Engineer: The target is a DUF2283 domain-containing protein from the TACK group: MEKDRIVMSYDKDADTVYISFGKPRKAVSEEIDPYVIVRRDPKTKEMVGITITNFSKYFETKKRLSIETPAS

The starting antibody Fv, numbered sequentially along each chain, is: VH: QVQLVESGPGLVQPSQSLSITCTVSGFSLTDYMIHWVRQSPGKGLEWLGVIFWDDHENYNAAFISRLSITKDNSKSQVFFKMNSLQPNDTAVYYCDRWDYGKKPRYYWGQGTLVTVSA VL: DVLMTQSPLSLPVSLGDQASISCRSSQTLVDPNGNNYLEWYLQKPGQSPKLLIYKASNRAYGVPDRFSGSGSGTDFTLKISRVEAEDLGVYYCFQSRLEPFTFGGGTKLEIK

Backbone model:
Amino acid sequence: MEKDRIVMSYDKDADTVYISFGKPRKAVSEEIDPYVIVRRDPKTKEMVGITITNFSKYFETKKRLSIETPAS
Amino acid sequence: QVQLVESGPGLVQPSQSLSITCTVSGFSLTDYMIHWVRQSPGKGLEWLGVIFWDDHENYNAAFISRLSITKDNSKSQVFFKMNSLQPNDTAVYYCDRWDYGKKPRYYWGQGTLVTVSA
Amino acid sequence: DVLMTQSPLSLPVSLGDQASISCRSSQTLVDPNGNNYLEWYLQKPGQSPKLLIYKASNRAYGVPDRFSGSGSGTDFTLKISRVEAEDLGVYYCFQSRLEPFTFGGGTKLEIK
């Protein structure tokens, strides 16, 4: 099997971080927090990505971000 | 000179599949997302989905069961395939370059009309 | 889904008039930093939509200063201080905060 990767990219102009897990997959987005969007496979509910908007501002008042994953 | 051009079949029979190719120039598909939007008389403008620079795909939940967006980075082409078309899928289909919340460079193709006959 | 409601549907004007177009969203489009993820587009016949305003009030590159956007949260307004012939067409608001991203139904700006 190919190794799964976590790919993180930062769009400086949009102040947005994109985090992708594993191989490319179909997903639907869900806002879980005002700045935090989770992308999930709608069938399995597996998290396939996270988008953090206003990234630099998010951590001005917070020290960590925790996201629950579905039970496997 | 950023440009996007859609190429589609024009006419589609009911229950058949629609395939549209978006050919891009002036930028790399490895650096930008490509979104799909359609415009129909019945529902106006509708966002359908997006393919990311890293090939992840995100969809409007209403379309995810019959829509697939793929791409070939080396050919600068994005492929839109939608199954089980019905007459109310008649619309102008657009591809556009848009990286969520980016300032001012929202680029659209000219659109391609797809008519689903009765 | 966020419902975007525009009014009026049709706005007849004379050249040189001020025009005002309203857009209301069913959910807030403002983030905690005060950014409003609301855009305005103009679509002329036979053309694709063209971006006018992003983040509720910022003019896109090349857009004349007679266009201005205002509002926050759920209520937004596009104003044209002196309508010119090139401004005629259909105006759409668009929210880019919550997927699925959604458009308003459009407002046709036309000559009386």

Analyst: All structures and outcomes here are computed rather than measured, based on how a prediction model rates the interface.

Engineer: What does heavy D55I + D99T do? D55 rests on target P24, and D99 sits near the like charge of target D11.

Analyst: It ranks worse than the starting design, our reference, and has no reliable pose. Removing a possible repulsion is not enough here, though either replacement could be responsible.

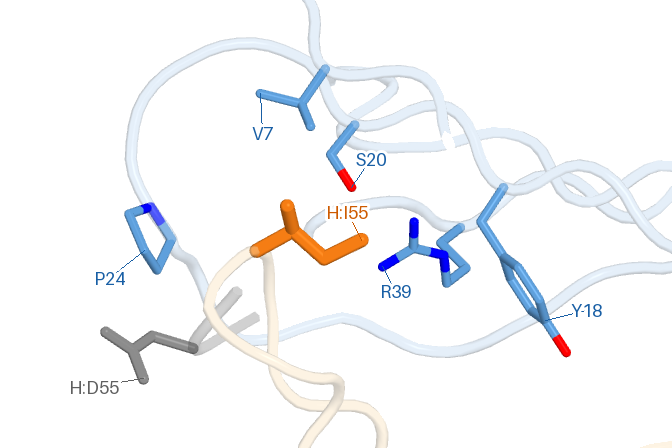
Heavy D55I overlaid on the reference pose near target S20 and P24, with the old side chain gray, the new one orange and target residues blue. The close-ups each come from a single predicted structure, whose polar contacts are dashed; the description keeps to bonds found in a majority of the models.

Engineer: And heavy H56W + N58D + light D31H? H56 touches target S20, P24 and V48. N58 lies against target V28 and R39 and hydrogen-bonds to S29, while D31 touches target Y35 and hydrogen-bonds to N54.

Analyst: This mutant underperforms in silico. Its placement is uncertain, so crowding by tryptophan and disturbed hydrogen bonds are only guesses.

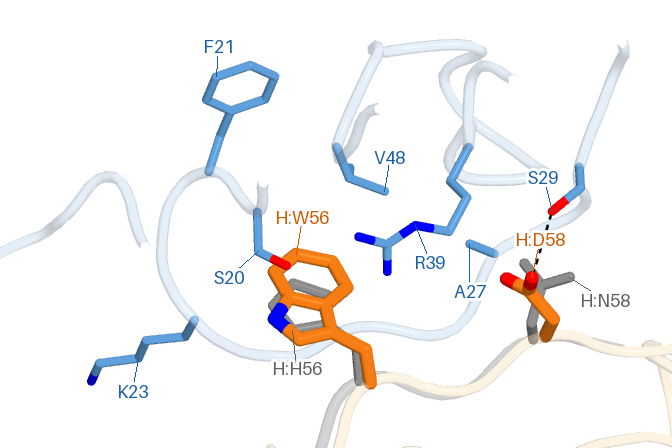
Heavy H56W + N58D with target S20, S29, R39 and V48.

Engineer: In heavy D54V + K102Y, the aspartate hydrogen-bonds to target S20 and the lysine grazes target A14.

Analyst: That is a far poorer predicted binder, with no dependable pose. Valine's side chain cannot accept a hydrogen bond from serine, a plausible cost, but K102Y may contribute.

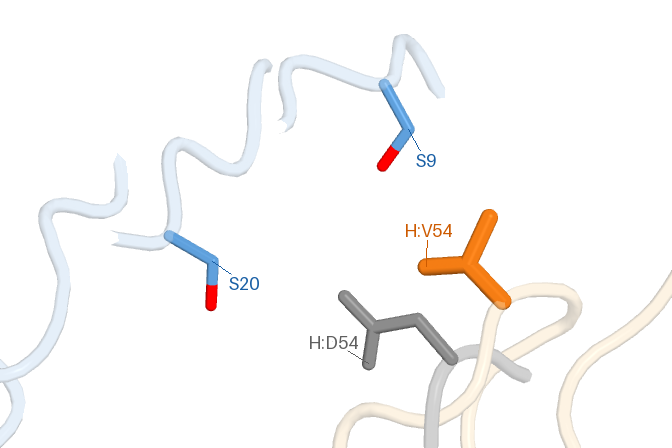
Heavy D54V with target S9 and S20.

Engineer: What about heavy F52D + light N33W? F52 lies against target Y18 and R39. N33 hydrogen-bonds to target Y35 and N54 and touches K57.

Analyst: It ranks far worse, and its position on the target is unresolved. Putting a charge in place of nonpolar packing could hurt, as could a bulky ring at a small polar site.

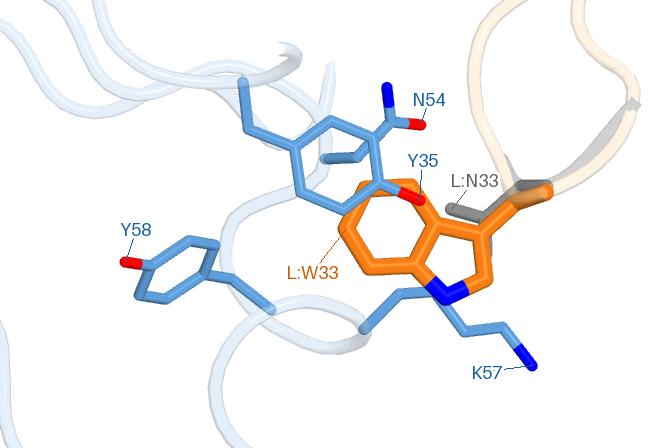
Light N33W overlaid on the reference pose beside target Y35, N54 and K57.

Engineer: How does heavy W53I + light P32I fare? W53 covers target S9 and Y18, and P32 meets target P34 and Y35.

Analyst: It is a poorer predicted binder, without a trustworthy pose. Both sites stay nonpolar, so ring shape may matter at one or both.

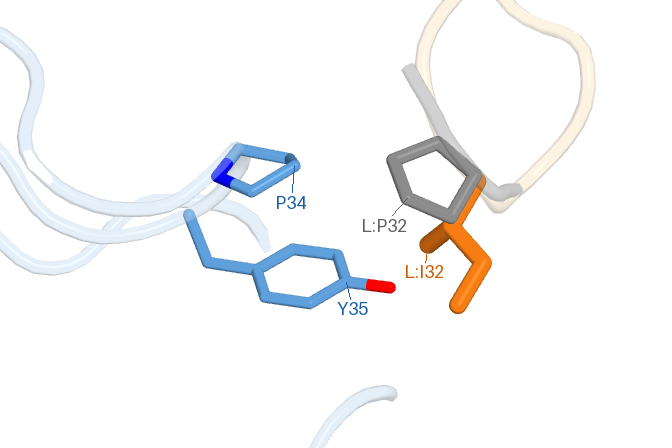
Light P32I with target P34 and Y35.

Engineer: Take heavy D55E + Y59F. D55 touches target P24, while Y59 leans on target K26 and makes a backbone hydrogen bond with A27.

Analyst: The ranking is about level, and the reference stays. Both new residues keep those contacts, suggesting that the longer acid fits and the tyrosine hydroxyl is dispensable.

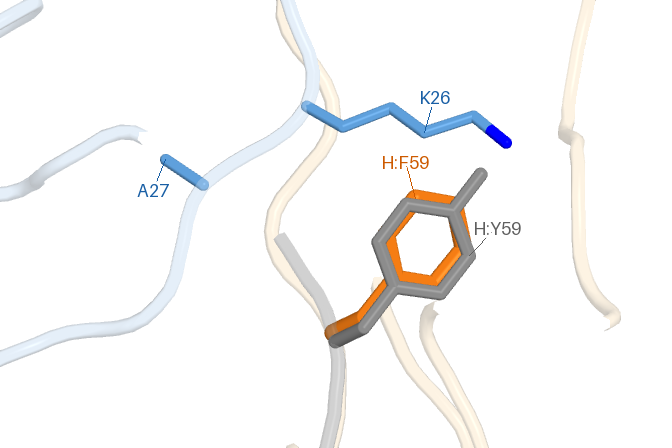
Heavy Y59F with target K26 and A27.

Engineer: And heavy D99E + light E99R? The heavy aspartate is near target D11, and the light glutamate touches and hydrogen-bonds to target S29.

Analyst: It performs about the same in silico and is not kept. Heavy E99 has no steady contact. Light R99 still touches target S29 and adds a backbone hydrogen bond to E31, but light R97 loses its salt bridge to E31. Heavy N58 gains a bond to the target's S29 backbone, and heavy I64 reaches target V28. Gains and losses may cancel.

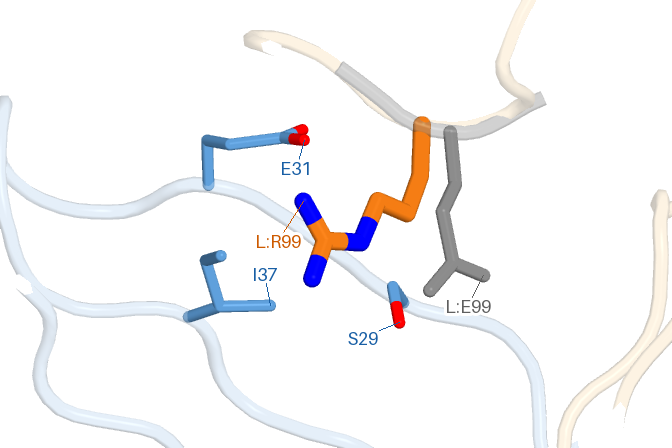
Light E99R with target S29 and E31.

Engineer: What follows from heavy E57Y + light D31V? E57 pairs backbone to backbone with target R25 and A27 and touches K26. D31 contacts target Y35 and N54.

Analyst: This one ranks worse. Y57 rests on target R25 and K26 but keeps its backbone bond only to A27, and heavy L67 loses its backbone bond to target K26. V31 merely brushes the target. Lost hydrogen bonding on either chain could explain the drop.

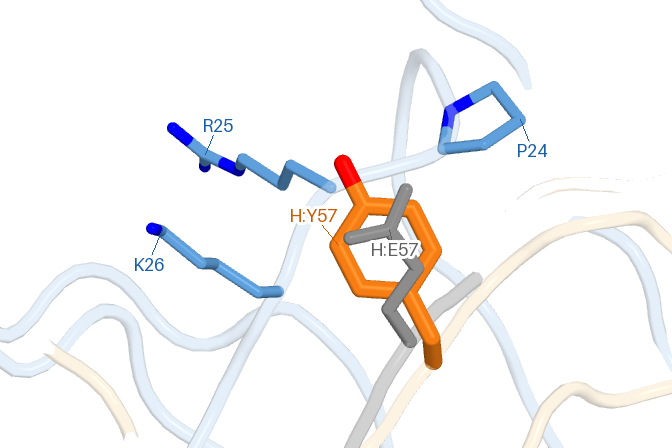
Heavy E57Y with target P24, R25 and K26.

Engineer: Consider heavy D54P + light P32K + Y37S. D54 hydrogen-bonds to target S20, P32 touches target P34 and Y35, and Y37 hydrogen-bonds to target N54.

Analyst: It underperforms badly in silico, with no settled pose. Like valine, proline removes the acid facing target S20 and may also distort the loop, although the light replacements cloud that inference.

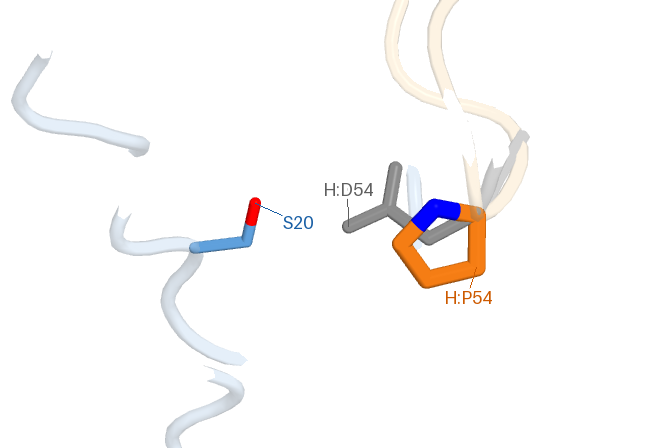
Heavy D54P overlaid on the reference pose near target S20.

Engineer: What of heavy E57Q + N58D + D99R? E57 runs along target R25 to A27, N58 contacts target V28, S29 and R39, and D99 is near target D11.

Analyst: It ranks worse and cannot be placed reliably, despite offering opposite charges to target R39 and D11. N58D recurs in poorer mutants, but never alone.

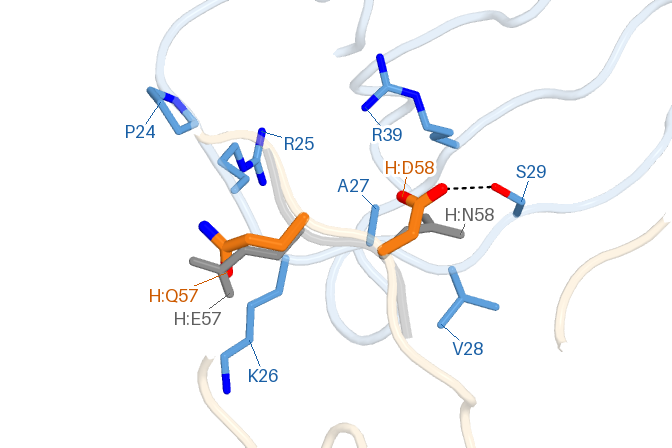
Heavy E57Q + N58D with target R25, K26, A27, S29 and R39.

Engineer: How about heavy W53Y + E57T + light P32S? W53 touches target S9 and Y18, E57 lies along target R25 to A27, and P32 meets target P34 and Y35.

Analyst: The result is a poorer predicted binder. Y53 keeps target S9 but loses Y18. T57 retains the backbone bonds but stops touching target K26, and S32 trades its packing for a hydrogen bond to target Y35. Reduced packing is the likely cost.

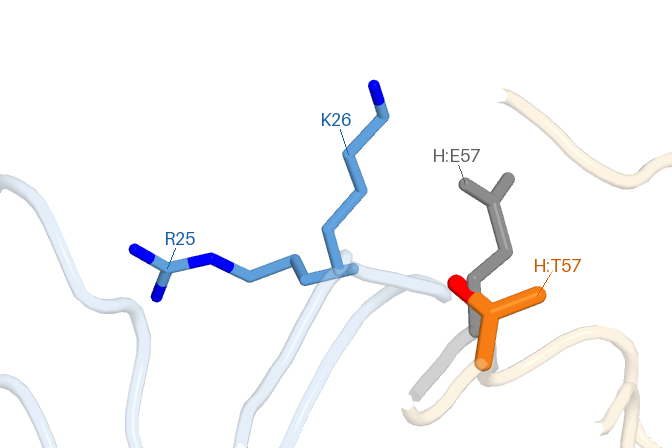
Heavy E57T with target R25 and K26.

Engineer: And heavy F52L + Y100P + light L98K? F52 sits against target Y18 and R39, Y100 grazes target A14 and Y18, and L98 touches target E31.

Analyst: It outperforms the reference in silico and takes its place. L52 only skims target Y18 and R39, P100 settles against target A14, and K98 forms a salt bridge with target E31. That charge pairing and closer fit plausibly help, though neither is isolated.

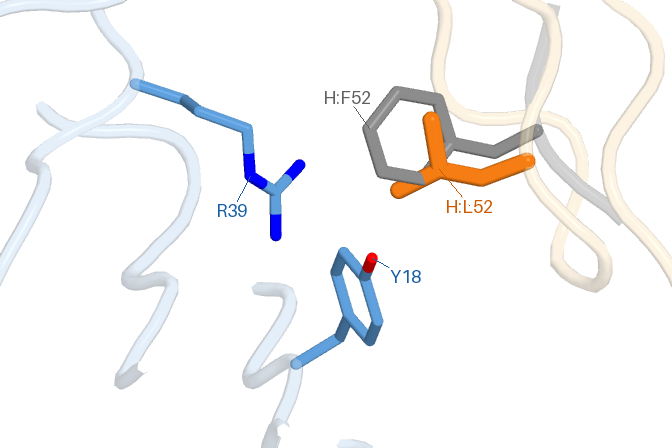
Heavy F52L with target Y18 and R39.

Engineer: What does heavy W53F + light V30L + N35D do? W53 now touches and hydrogen-bonds to target S9. V30 has no steady contact, and N35 grazes target N54.

Analyst: It ranks better and becomes the reference. F53 spreads across target S9, D11 and Y18, and heavy L52 now rests on target R39. Light L30 and D35 make no steady contact, while light N33 gains a hydrogen bond to target N54 and light Y37 loses its own. The phenyl ring may fit this strand surface better, but indirect light-chain effects remain possible.

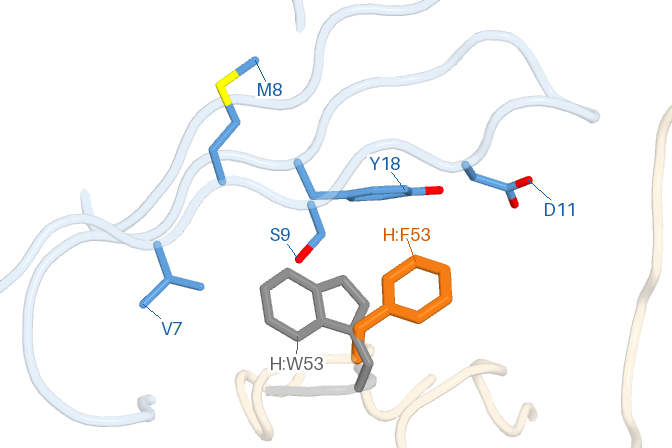
Heavy W53F with target S9, D11 and Y18.

Engineer: Heavy L52F + P100Y + light K98L restores the starting residues there. L52 touches target Y18 and R39, P100 touches target A14, and K98 pairs with target E31.

Analyst: The reversal ranks worse. F52 keeps the same partners, but Y100 only brushes target D13 and A14, and L98 cannot form the salt bridge. Heavy F53 also loses target D11, and heavy I64 loses target V28. This supports the earlier replacements as a group.

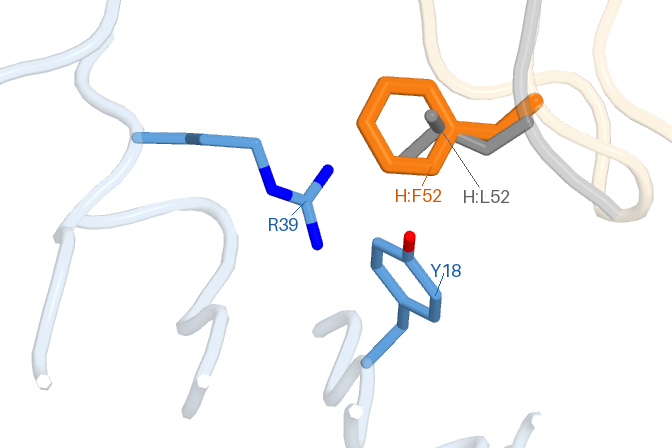
Heavy L52F with target Y18 and R39.

Engineer: What about heavy F53E + light R97G? F53 covers target S9, D11 and Y18, and R97 has a salt bridge with target E31.

Analyst: This is a much poorer predicted binder, lacking a credible pose. Glutamate puts a negative charge near target D11 in place of a ring, and glycine removes a charge partner. Either could be costly.

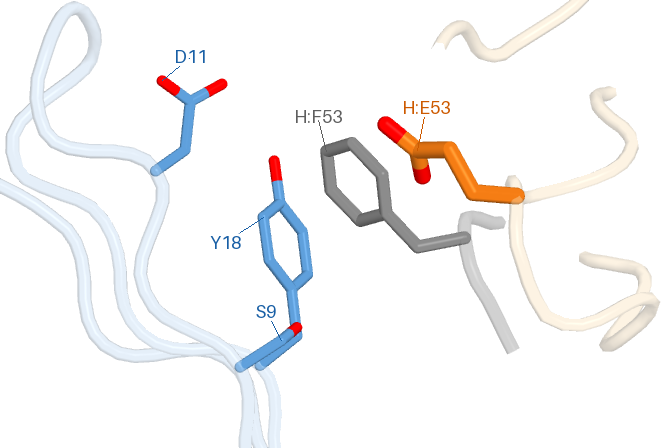
Heavy F53E with target S9, D11 and Y18.

Engineer: And heavy R105K + light N36S? Neither old residue steadily touches the target.

Analyst: The mutant ranks better and is the new reference. Neither new residue makes steady contact, and light N33 loses a hydrogen bond to target Y35, so the contacts do not explain the gain.

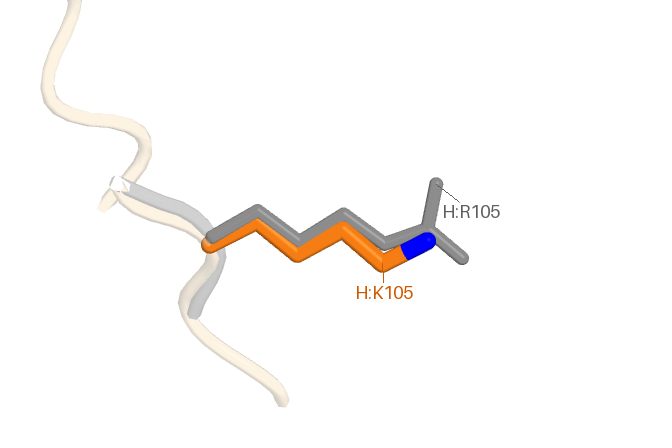
Heavy R105K, with no target residue close enough to be drawn.

Engineer: How does heavy P100K + light Y37L fare? P100 rests on target A14, and Y37 grazes target N54.

Analyst: It is a better predicted binder and becomes the reference. K100 only skims target D13 and A14, and L37 has no steady contact. Light P32 gains contact with target N54, while light N33 loses its hydrogen bond there. Lysine may suit the acidic surroundings, but no salt bridge appears, so the reason is uncertain.

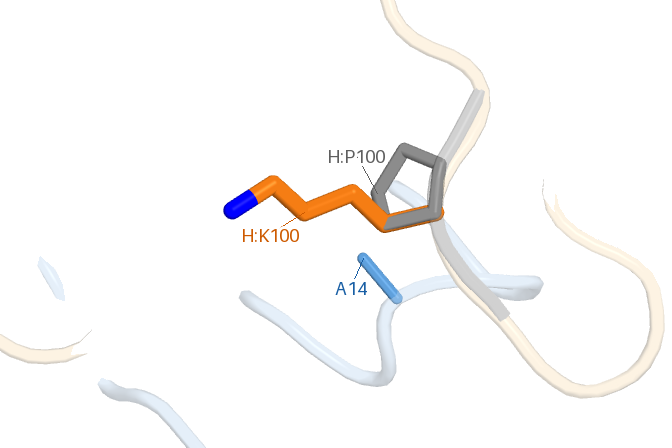
Heavy P100K with target A14.

Engineer: Which design is best overall?

Analyst: That last reference, which ranks far better than the start and has a confidently predicted interface: VH: QVQLVESGPGLVQPSQSLSITCTVSGFSLTDYMIHWVRQSPGKGLEWLGVILFDDHENYNAAFISRLSITKDNSKSQVFFKMNSLQPNDTAVYYCDRWDKGKKPKYYWGQGTLVTVSA VL: DVLMTQSPLSLPVSLGDQASISCRSSQTLLDPNGDSLLEWYLQKPGQSPKLLIYKASNRAYGVPDRFSGSGSGTDFTLKISRVEAEDLGVYYCFQSRKEPFTFGGGTKLEIK

It carries heavy F52L + W53F + Y100K + R105K and light V30L + N35D + N36S + Y37L + L98K.

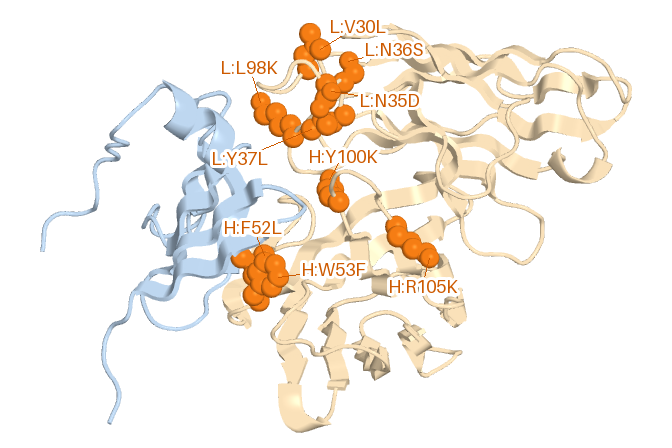
The final complex, with the target pale blue, the binder pale orange and side chains that differ from the start as orange spheres.

Engineer: What does this target want from a binder?

Analyst: The predictions favor an interface carried by heavy CDR-H2, though replacements always come in groups, leaving individual preferences tentative. Heavy M33, L52 and F53 supply nonpolar packing around target Y18. Heavy D54 and N58 offer short polar side chains to target S20 and S29, while heavy H56 fits by target P24 and hydrogen-bonds to the nearby backbone. Heavy E57 and Y59 pair through their backbones with target R25 and A27, and framework residues heavy I64, L67 and S68 gather around target K26.

On the light chain, the favored residues are proline at 32 against target P34 and Y35, a positive R97 opposite target E31, and a polar E99 at target S29. Light K98 is retained, although its salt bridge is absent from the final interface.

Conservative replacements at heavy 55 and 59 appear tolerated. The predictions argue against acids at heavy 52, 53 or 58, nonpolar residues at heavy 54, and giving up heavy E57, light P32 or light R97.